The binder covers a surface of a DUF411 domain-containing protein that is formed from several strands, their neighbouring loops and a short stretch of helix. Hydrophobic and aromatic side chains lie there among polar and charged ones. The binder is a nanobody (VHH) of 115 residues, and both chains are numbered sequentially rather than by an antibody scheme.

Target sequence: MINKYLKIAVVMLLSPAFANANEHNHADNHDVTPLELIVYKTPTCGCCKKWITHIEDKGIVAHSKDFRNIGNIKTKYGIKPNYRSCHTAVSRNGFAFEGHIPAKFIQQFLSEEHPNAIGLSVPAMPVGSPGMEVDDRFMPYNVLILFKDGTSKVYAKVKTYEEQF

Starting nanobody: EVQLVESGGGLVQTGDSLRLSCAASGSTFSKYPMAWFRQAPGKQRELVARVLVPGTTIYADFAKVRFTISRDTAKQTVYLQMSSLRPEDTAVYYCAVDFFLDEYWGQGTQVTVSS

Predicted complex (target, then binder):
């Protein structure tokens, strides 16, 4: 009977703000910086702009940089031709995000450890992907994880429009 | 701020090996992607190799067999180990740090490969 009441109120004494005294109380949650991406695109890419709106709606800060040709940018970040799309986004720590990737997968990928990855890709411009909406049409697509050896694997399958959010 | 000091360049012969070093001052070295670029006379600057913050490496096609980029966090240094050097590897080699919105470059080190 007495052992059933091993309800030590330890949980209600959680003070995560003081758990990190080694951090000098300086910035556990004060210095949370939003995720930022540089988005390389051509000046006239309408679907790129719509994709930027999508990621900004999800709390990502986008810094667009316009060039007439971004092929050299894709080569710089290791994006092989068969994985290419209309725009290339890059994170502060150097990962590349090629094409109309749903923001949630970018956020998920950056929270994970990927020792051999260079980033993610949605090749081409699948209809219904973020920034590629056409009425109520949707083409199922894969988000690929790209590796430094030039190979890829399926990171996520997007079967419905709603799975992008 | 960050200063990049490149070293290890010089005159070598075809088939030789050479290690370039780029020492970064300050505490920011391990927090940023770093790269080696090269520029031969009359050509545009081109990527040789890049190392991301998590440690992933990216190589230009010409470099992926013969060259190795590495990072020593304790020494705040990035290296380019070059082997089986050829006359076409003759260039000024630049170290770069990617501060995200800005890119900072060293002054470069000359590598000359004689036949």

In the starting design, the binder's CDR2 loop lies against target residues Asn93 to Phe95 and Pro115 to Ile118. CDR3 reaches a patch around the target's Ile38, while framework and loop residues meet its Lys76, Tyr77 and Lys80. Each round makes substitutions in the best design so far, called the parent, and is compared with it. All structures and effects come from computational prediction, and none has been confirmed by experiment.

Round 1 changes aspartate 98 to glutamate in CDR3, which is predicted to weaken binding. Asp98 only grazes the target's Tyr77, and the longer Glu98 only grazes its Lys76, forming no salt bridge. This small change in contact does not explain the loss, and the starting design remains the parent.

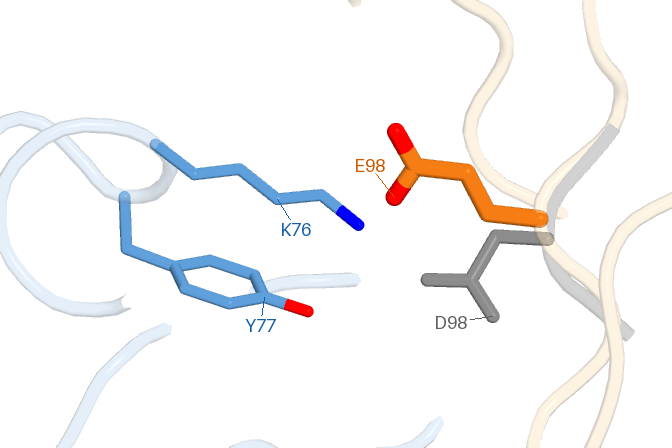
Aspartate 98 to glutamate near target Lys76 and Tyr77, with the old side chain in gray, the new one in orange and target residues in blue. Dashes in these pictures mark polar contacts in a single prediction; the discussion ignores those that don't recur across predictions.

Round 2 combines proline 54 to methionine with isoleucine 58 to asparagine, both in CDR2, and is predicted to impair binding severely. In the parent, Pro54 rests on the target's Phe95 and Ile58 on its Tyr77 and Ile118. The variant cannot be placed reliably on the target. Losing a rigid ring or making a hydrophobic contact polar could each be responsible, and neither substitution is kept.

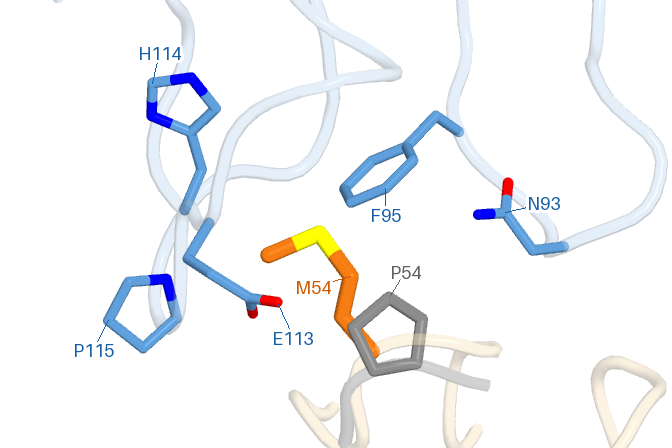
Proline 54 to methionine, overlaid on the parent's pose, near target Asn93, Phe95 and Pro115.

Round 3 pairs methionine 34 to serine in CDR1 with aspartate 98 to glutamate in CDR3, and the pair is expected to help. Glu98 now forms a salt bridge with the target's Lys76, and the binder's Arg50 no longer holds its positive charge close to that lysine. Neither residue at position 34 makes a steady target contact. Since Glu98 alone is unfavorable, Ser34 may act indirectly by letting the glutamate reach its partner, although it is not tested alone. Both substitutions enter the parent.

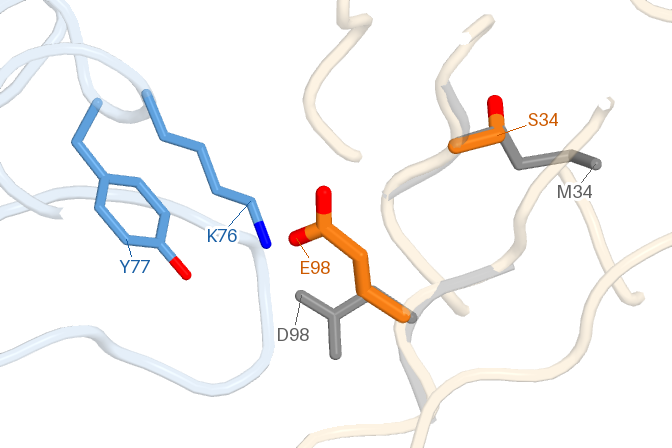
Aspartate 98 to glutamate and methionine 34 to serine, with the old binder overlaid on the new pose, near target Lys76 and Tyr77.

In round 4, isoleucine 58 to phenylalanine in CDR2 is expected to hurt considerably. Ile58 sits against the target's Tyr77 and Ile118, whereas the variant has no dependable binding position. Phenylalanine is also hydrophobic, so the likely difficulty is the size and flat shape of its ring. The parent is unchanged.

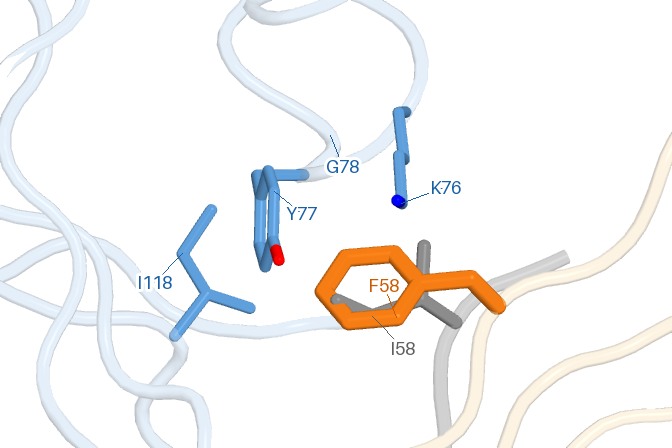
Isoleucine 58 to phenylalanine among target Lys76, Tyr77, Gly78 and Ile118.

Round 5 takes valine 53 to histidine in CDR2, and binding is predicted to weaken sharply. Val53 leans on the target's Asn93, and their backbones share a hydrogen bond. With histidine, the placement of the binder becomes uncertain, perhaps because the larger, polar ring disturbs this close approach. Valine stays.

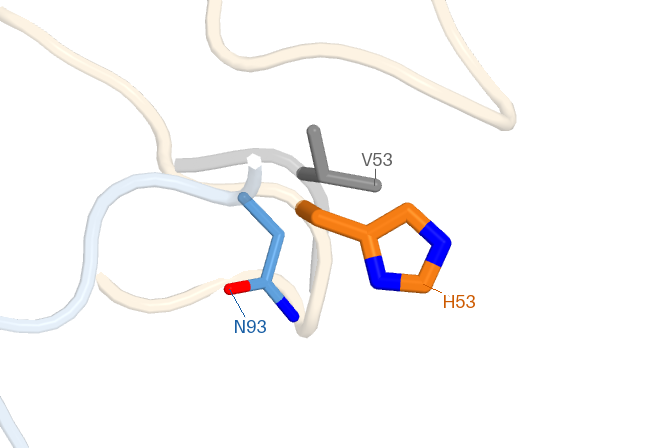
Valine 53 to histidine beside target Asn93.

Round 6 introduces proline 33 to serine in CDR1 and threonine 57 to glutamine in CDR2, which together are predicted to impair binding greatly. Pro33 lies against the target's Asn93, while Thr57 just brushes its Lys148. No reliable complex emerges for the variant. Proline has the more substantial contact to lose, but the effects cannot be separated, and both substitutions are dropped.

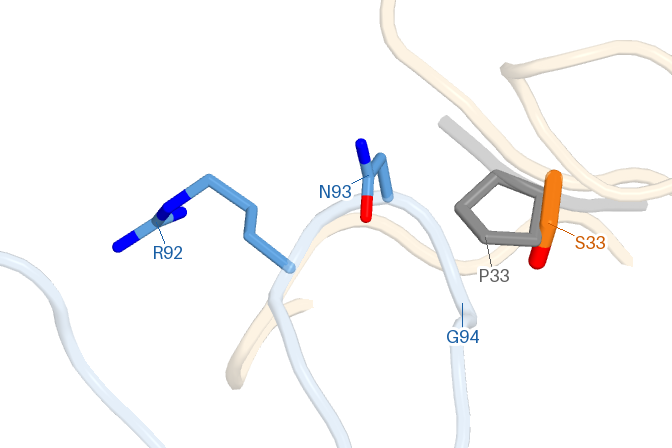
Proline 33 to serine, overlaid on the parent's pose, near target Arg92, Asn93 and Gly94.

Round 7, threonine 56 to methionine in CDR2, is expected to hurt badly. Thr56 donates hydrogen bonding to the target backbone at Pro115 and Ala117 and touches Lys148. Methionine is longer and has no hydroxyl to offer those backbone groups, which may be why the variant finds no settled position. The parent keeps threonine.

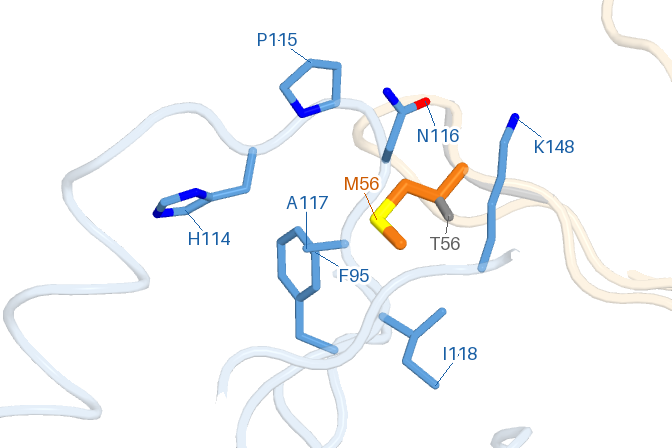
Threonine 56 to methionine, overlaid on the parent's pose, near target Pro115, Asn116, Ala117 and Lys148.

In round 8, proline 33 to leucine in CDR1 is predicted to weaken binding substantially. The parent's contact with the target's Asn93 gives way to an uncertain arrangement of the whole complex. Both the serine and leucine variants fare poorly, which suggests that the compact ring or backbone restraint of proline matters more than hydrophobicity. Proline is retained.

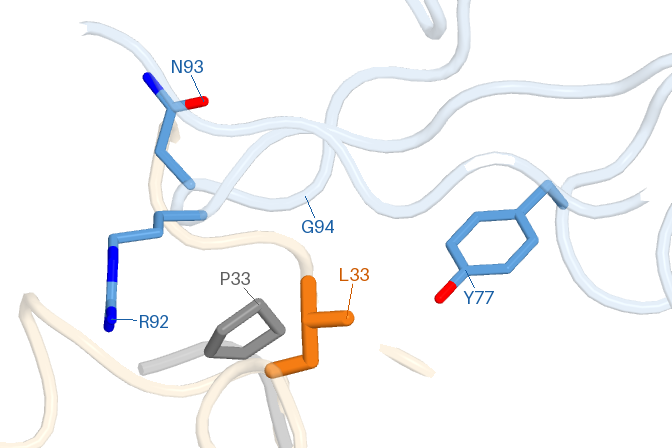
Proline 33 to leucine near target Tyr77, Arg92, Asn93 and Gly94.

Round 9 changes valine 53 to glycine in CDR2 and is expected to hurt. The backbone hydrogen bond to the target's Asn93 survives, but the side-chain contact with it disappears, as does the contact between framework Leu47 and the target's Lys76. Taken with the histidine result, this suggests that the site suits a small side chain that still fills the space. Valine again stays.

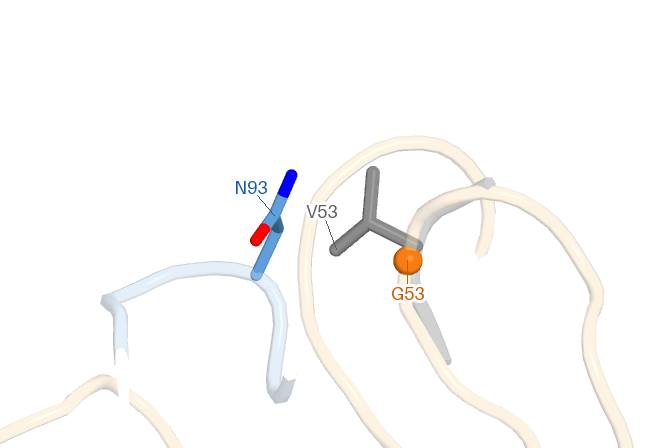
Valine 53 to glycine beside target Asn93.

Round 10 converts proline 54 to threonine in CDR2, a substitution predicted to impair binding markedly. Thr54 still touches the target's Phe95. Nearby, the binder's Thr56 gains contact with Asn116 but loses its hydrogen bond to the Ala117 backbone. Proline may therefore hold the loop in a shape that positions Thr56, a role methionine would also struggle to fill. The substitution is discarded.

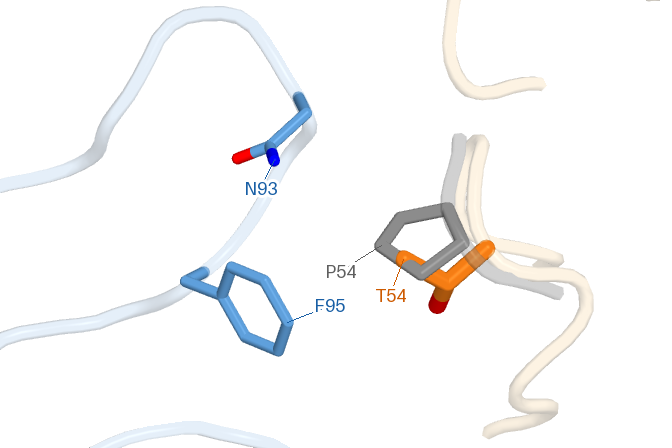
Proline 54 to threonine near target Asn93 and Phe95.

With isoleucine 58 to tyrosine in CDR2, round 11 is predicted to weaken binding severely. The fit against the target's Tyr77 and Ile118 is replaced by a complex too uncertain to interpret. The results for tyrosine, phenylalanine and the asparagine-containing pair are consistent with a site that prefers a medium-sized aliphatic group. Isoleucine remains.

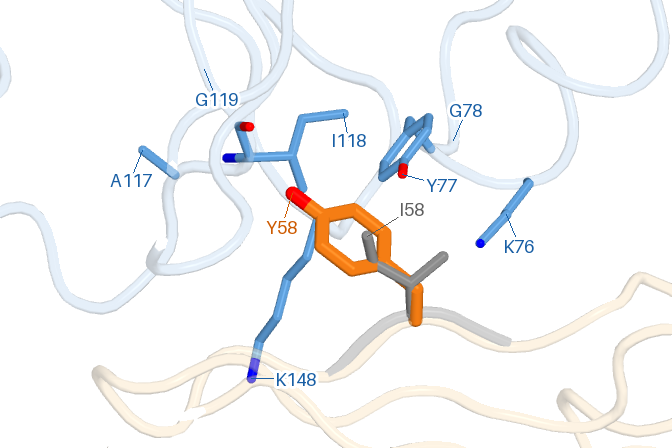
Isoleucine 58 to tyrosine, overlaid on the parent's pose, near target Lys76, Tyr77, Ile118 and Lys148.

Round 12 changes phenylalanine 100 to histidine in CDR3 and is expected to hurt greatly. Phe100 nestles among the target's Glu36, Leu37, Ile38, His63, Ser91 and Arg92, but the variant cannot be located with confidence. The smaller, more polar histidine ring probably covers the nonpolar parts of these residues less well. The parent stands.

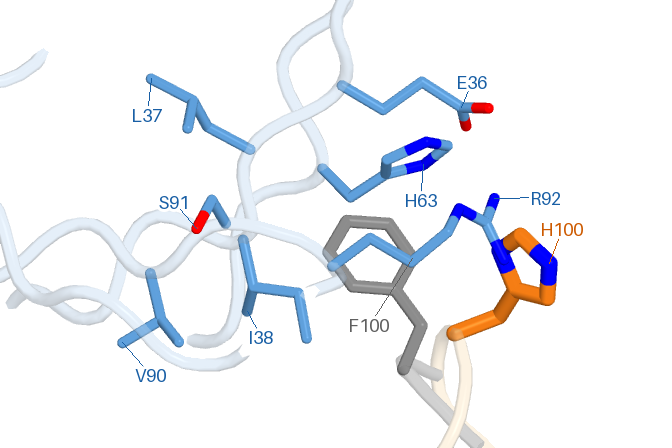
Phenylalanine 100 to histidine, overlaid on the parent's pose, among target Glu36, Leu37, Ile38, His63, Ser91 and Arg92.

Round 13 changes phenylalanine 99 to lysine in CDR3 and is predicted to improve binding. Neither side chain touches the target steadily, so the contacts do not account for the gain. Lysine might be better suited to a position facing solvent, or might alter the conformation of the loop. Lys99 joins the parent.

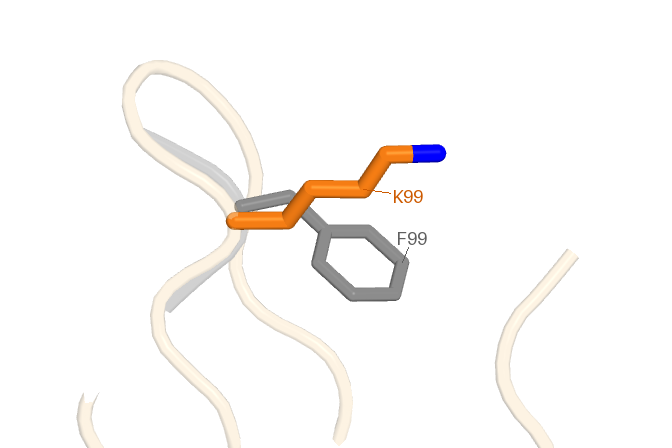
Phenylalanine 99 to lysine, with no target residue close enough to be drawn.

In round 14, phenylalanine 100 to isoleucine in CDR3 is predicted to impair binding heavily. Without the ring that spans the target's Ile38, His63, Arg92 and their neighbours, the binder again lacks a well-defined position. Histidine keeps aromaticity and isoleucine keeps hydrophobicity, so the patch appears to need both in one broad side chain. Phe100 is kept.

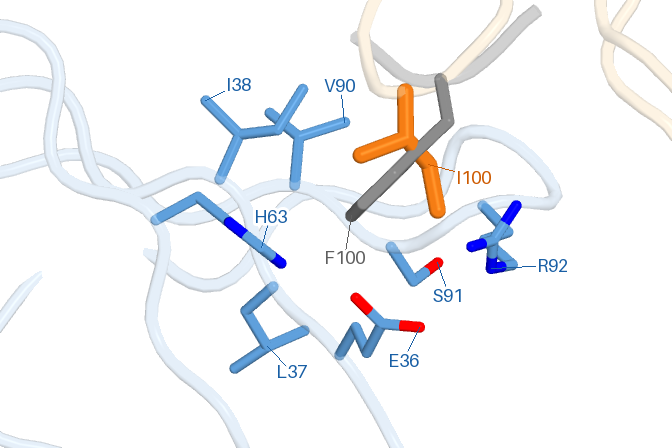
Phenylalanine 100 to isoleucine, overlaid on the parent's pose, among target Glu36, Leu37, Ile38, His63, Ser91 and Arg92.

Round 15 takes arginine 50 to glutamine in CDR2, and binding is predicted to weaken considerably. Arg50 lies along the target's Lys76 and Tyr77, whereas Gln50 makes a hydrogen bond to the Lys76 backbone and the binder shifts. The binder's Glu98 gains a hydrogen bond to Tyr77, but its Glu103 loses the salt bridge with Lys76. The new bonds apparently do not compensate for the lost packing and charge pairing, and arginine stays.

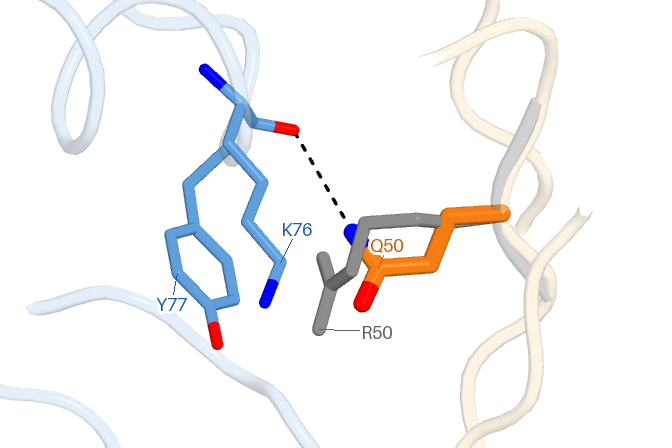
Arginine 50 to glutamine, with the old binder overlaid on the new pose, near target Lys76 and Tyr77.

Round 16 joins arginine 50 to tryptophan with threonine 56 to glutamate, both in CDR2, and is expected to hurt substantially. The binder adopts a different pose, in which Trp50 touches the target's Lys76 but not Tyr77. Glu56 forms a salt bridge with the target's Lys80, giving up threonine's contacts with Pro115 to Ala117 and Lys148. Either substitution could drive the rearrangement, and neither is carried forward.

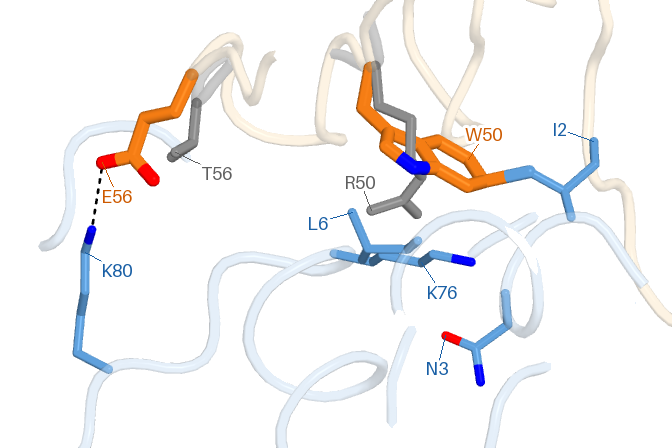
Arginine 50 to tryptophan and threonine 56 to glutamate, with the old binder overlaid on the new pose, near target Ile2, Asn3, Leu6, Lys76 and Lys80.

In round 17, leucine 52 to isoleucine in CDR2 is predicted to strengthen binding. Both isomers rest on the target's Gly94 and Phe95, so the contact partners alone do not explain the difference. Branching nearer the backbone may give a closer fit or steady the local conformation. Ile52 enters the parent.

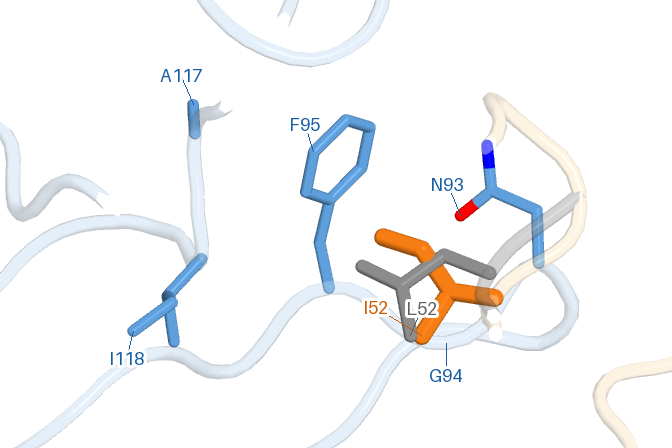
Leucine 52 to isoleucine near target Asn93, Gly94, Phe95 and Ile118.

Round 18 changes glutamate 103 to tryptophan in CDR3 and is predicted to impair binding severely. Glu103 forms a salt bridge with the target's Lys76, and the variant has no trustworthy placement. A bulky neutral ring cannot supply that charge pairing, which is a plausible cause of the loss. The parent keeps glutamate.

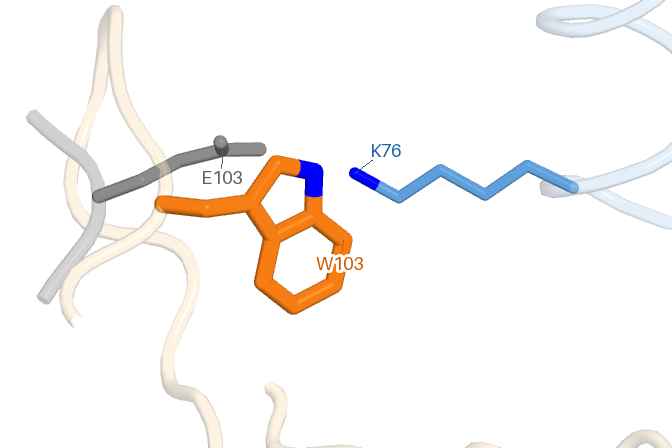
Glutamate 103 to tryptophan, overlaid on the parent's pose, beside target Lys76.

The best design overall is the parent from round 17, which carries Ser34, Ile52, Glu98 and Lys99. It is predicted to bind far better than the starting design, and its interface is modelled with confidence.

Final nanobody: EVQLVESGGGLVQTGDSLRLSCAASGSTFSKYPSAWFRQAPGKQRELVARVIVPGTTIYADFAKVRFTISRDTAKQTVYLQMSSLRPEDTAVYYCAVEKFLDEYWGQGTQVTVSS

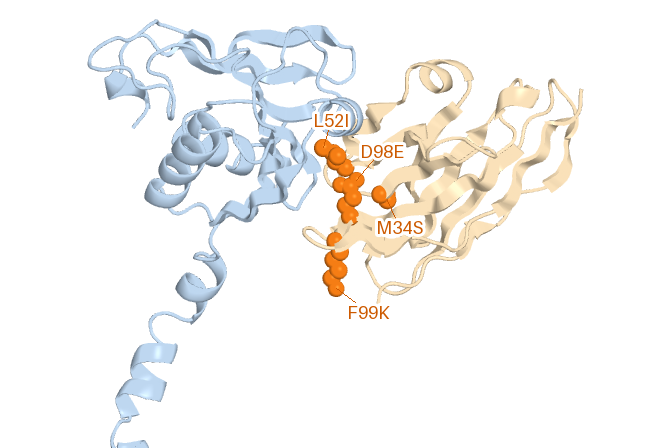
The final complex, with the target in pale blue, the binder in pale orange and the side chains that differ from the start as orange spheres.

Against this target, the predictions favor a broad, nonpolar aromatic ring at binder position 100, covering the patch around the target's Ile38, His63 and Arg92, with Leu101 alongside. They also favor acidic partners for the target's Lys76, supplied by Glu103 and, when Ser34 is present, Glu98. Position 99 makes no steady contact and does better with lysine than with phenylalanine.

In CDR2, the predictions favor compact side chains that fit closely: Ile52 and Pro54 against the target's Gly94 and Phe95, Val53 against Asn93, and Ile58 against Tyr77. Pro33 in CDR1 adds to the contact with Asn93. Position 56 suits a short hydroxyl-bearing residue that can bond to the target's Ala117 backbone, and position 50 suits a long arginine lying along Lys76 and Tyr77. The changes to avoid are replacing either proline, placing aromatic rings at 53 or 58, removing the side chain at 53, losing the phenyl ring at 100 or the charge at 103, and gaining new polar contacts at the cost of displacing the binder.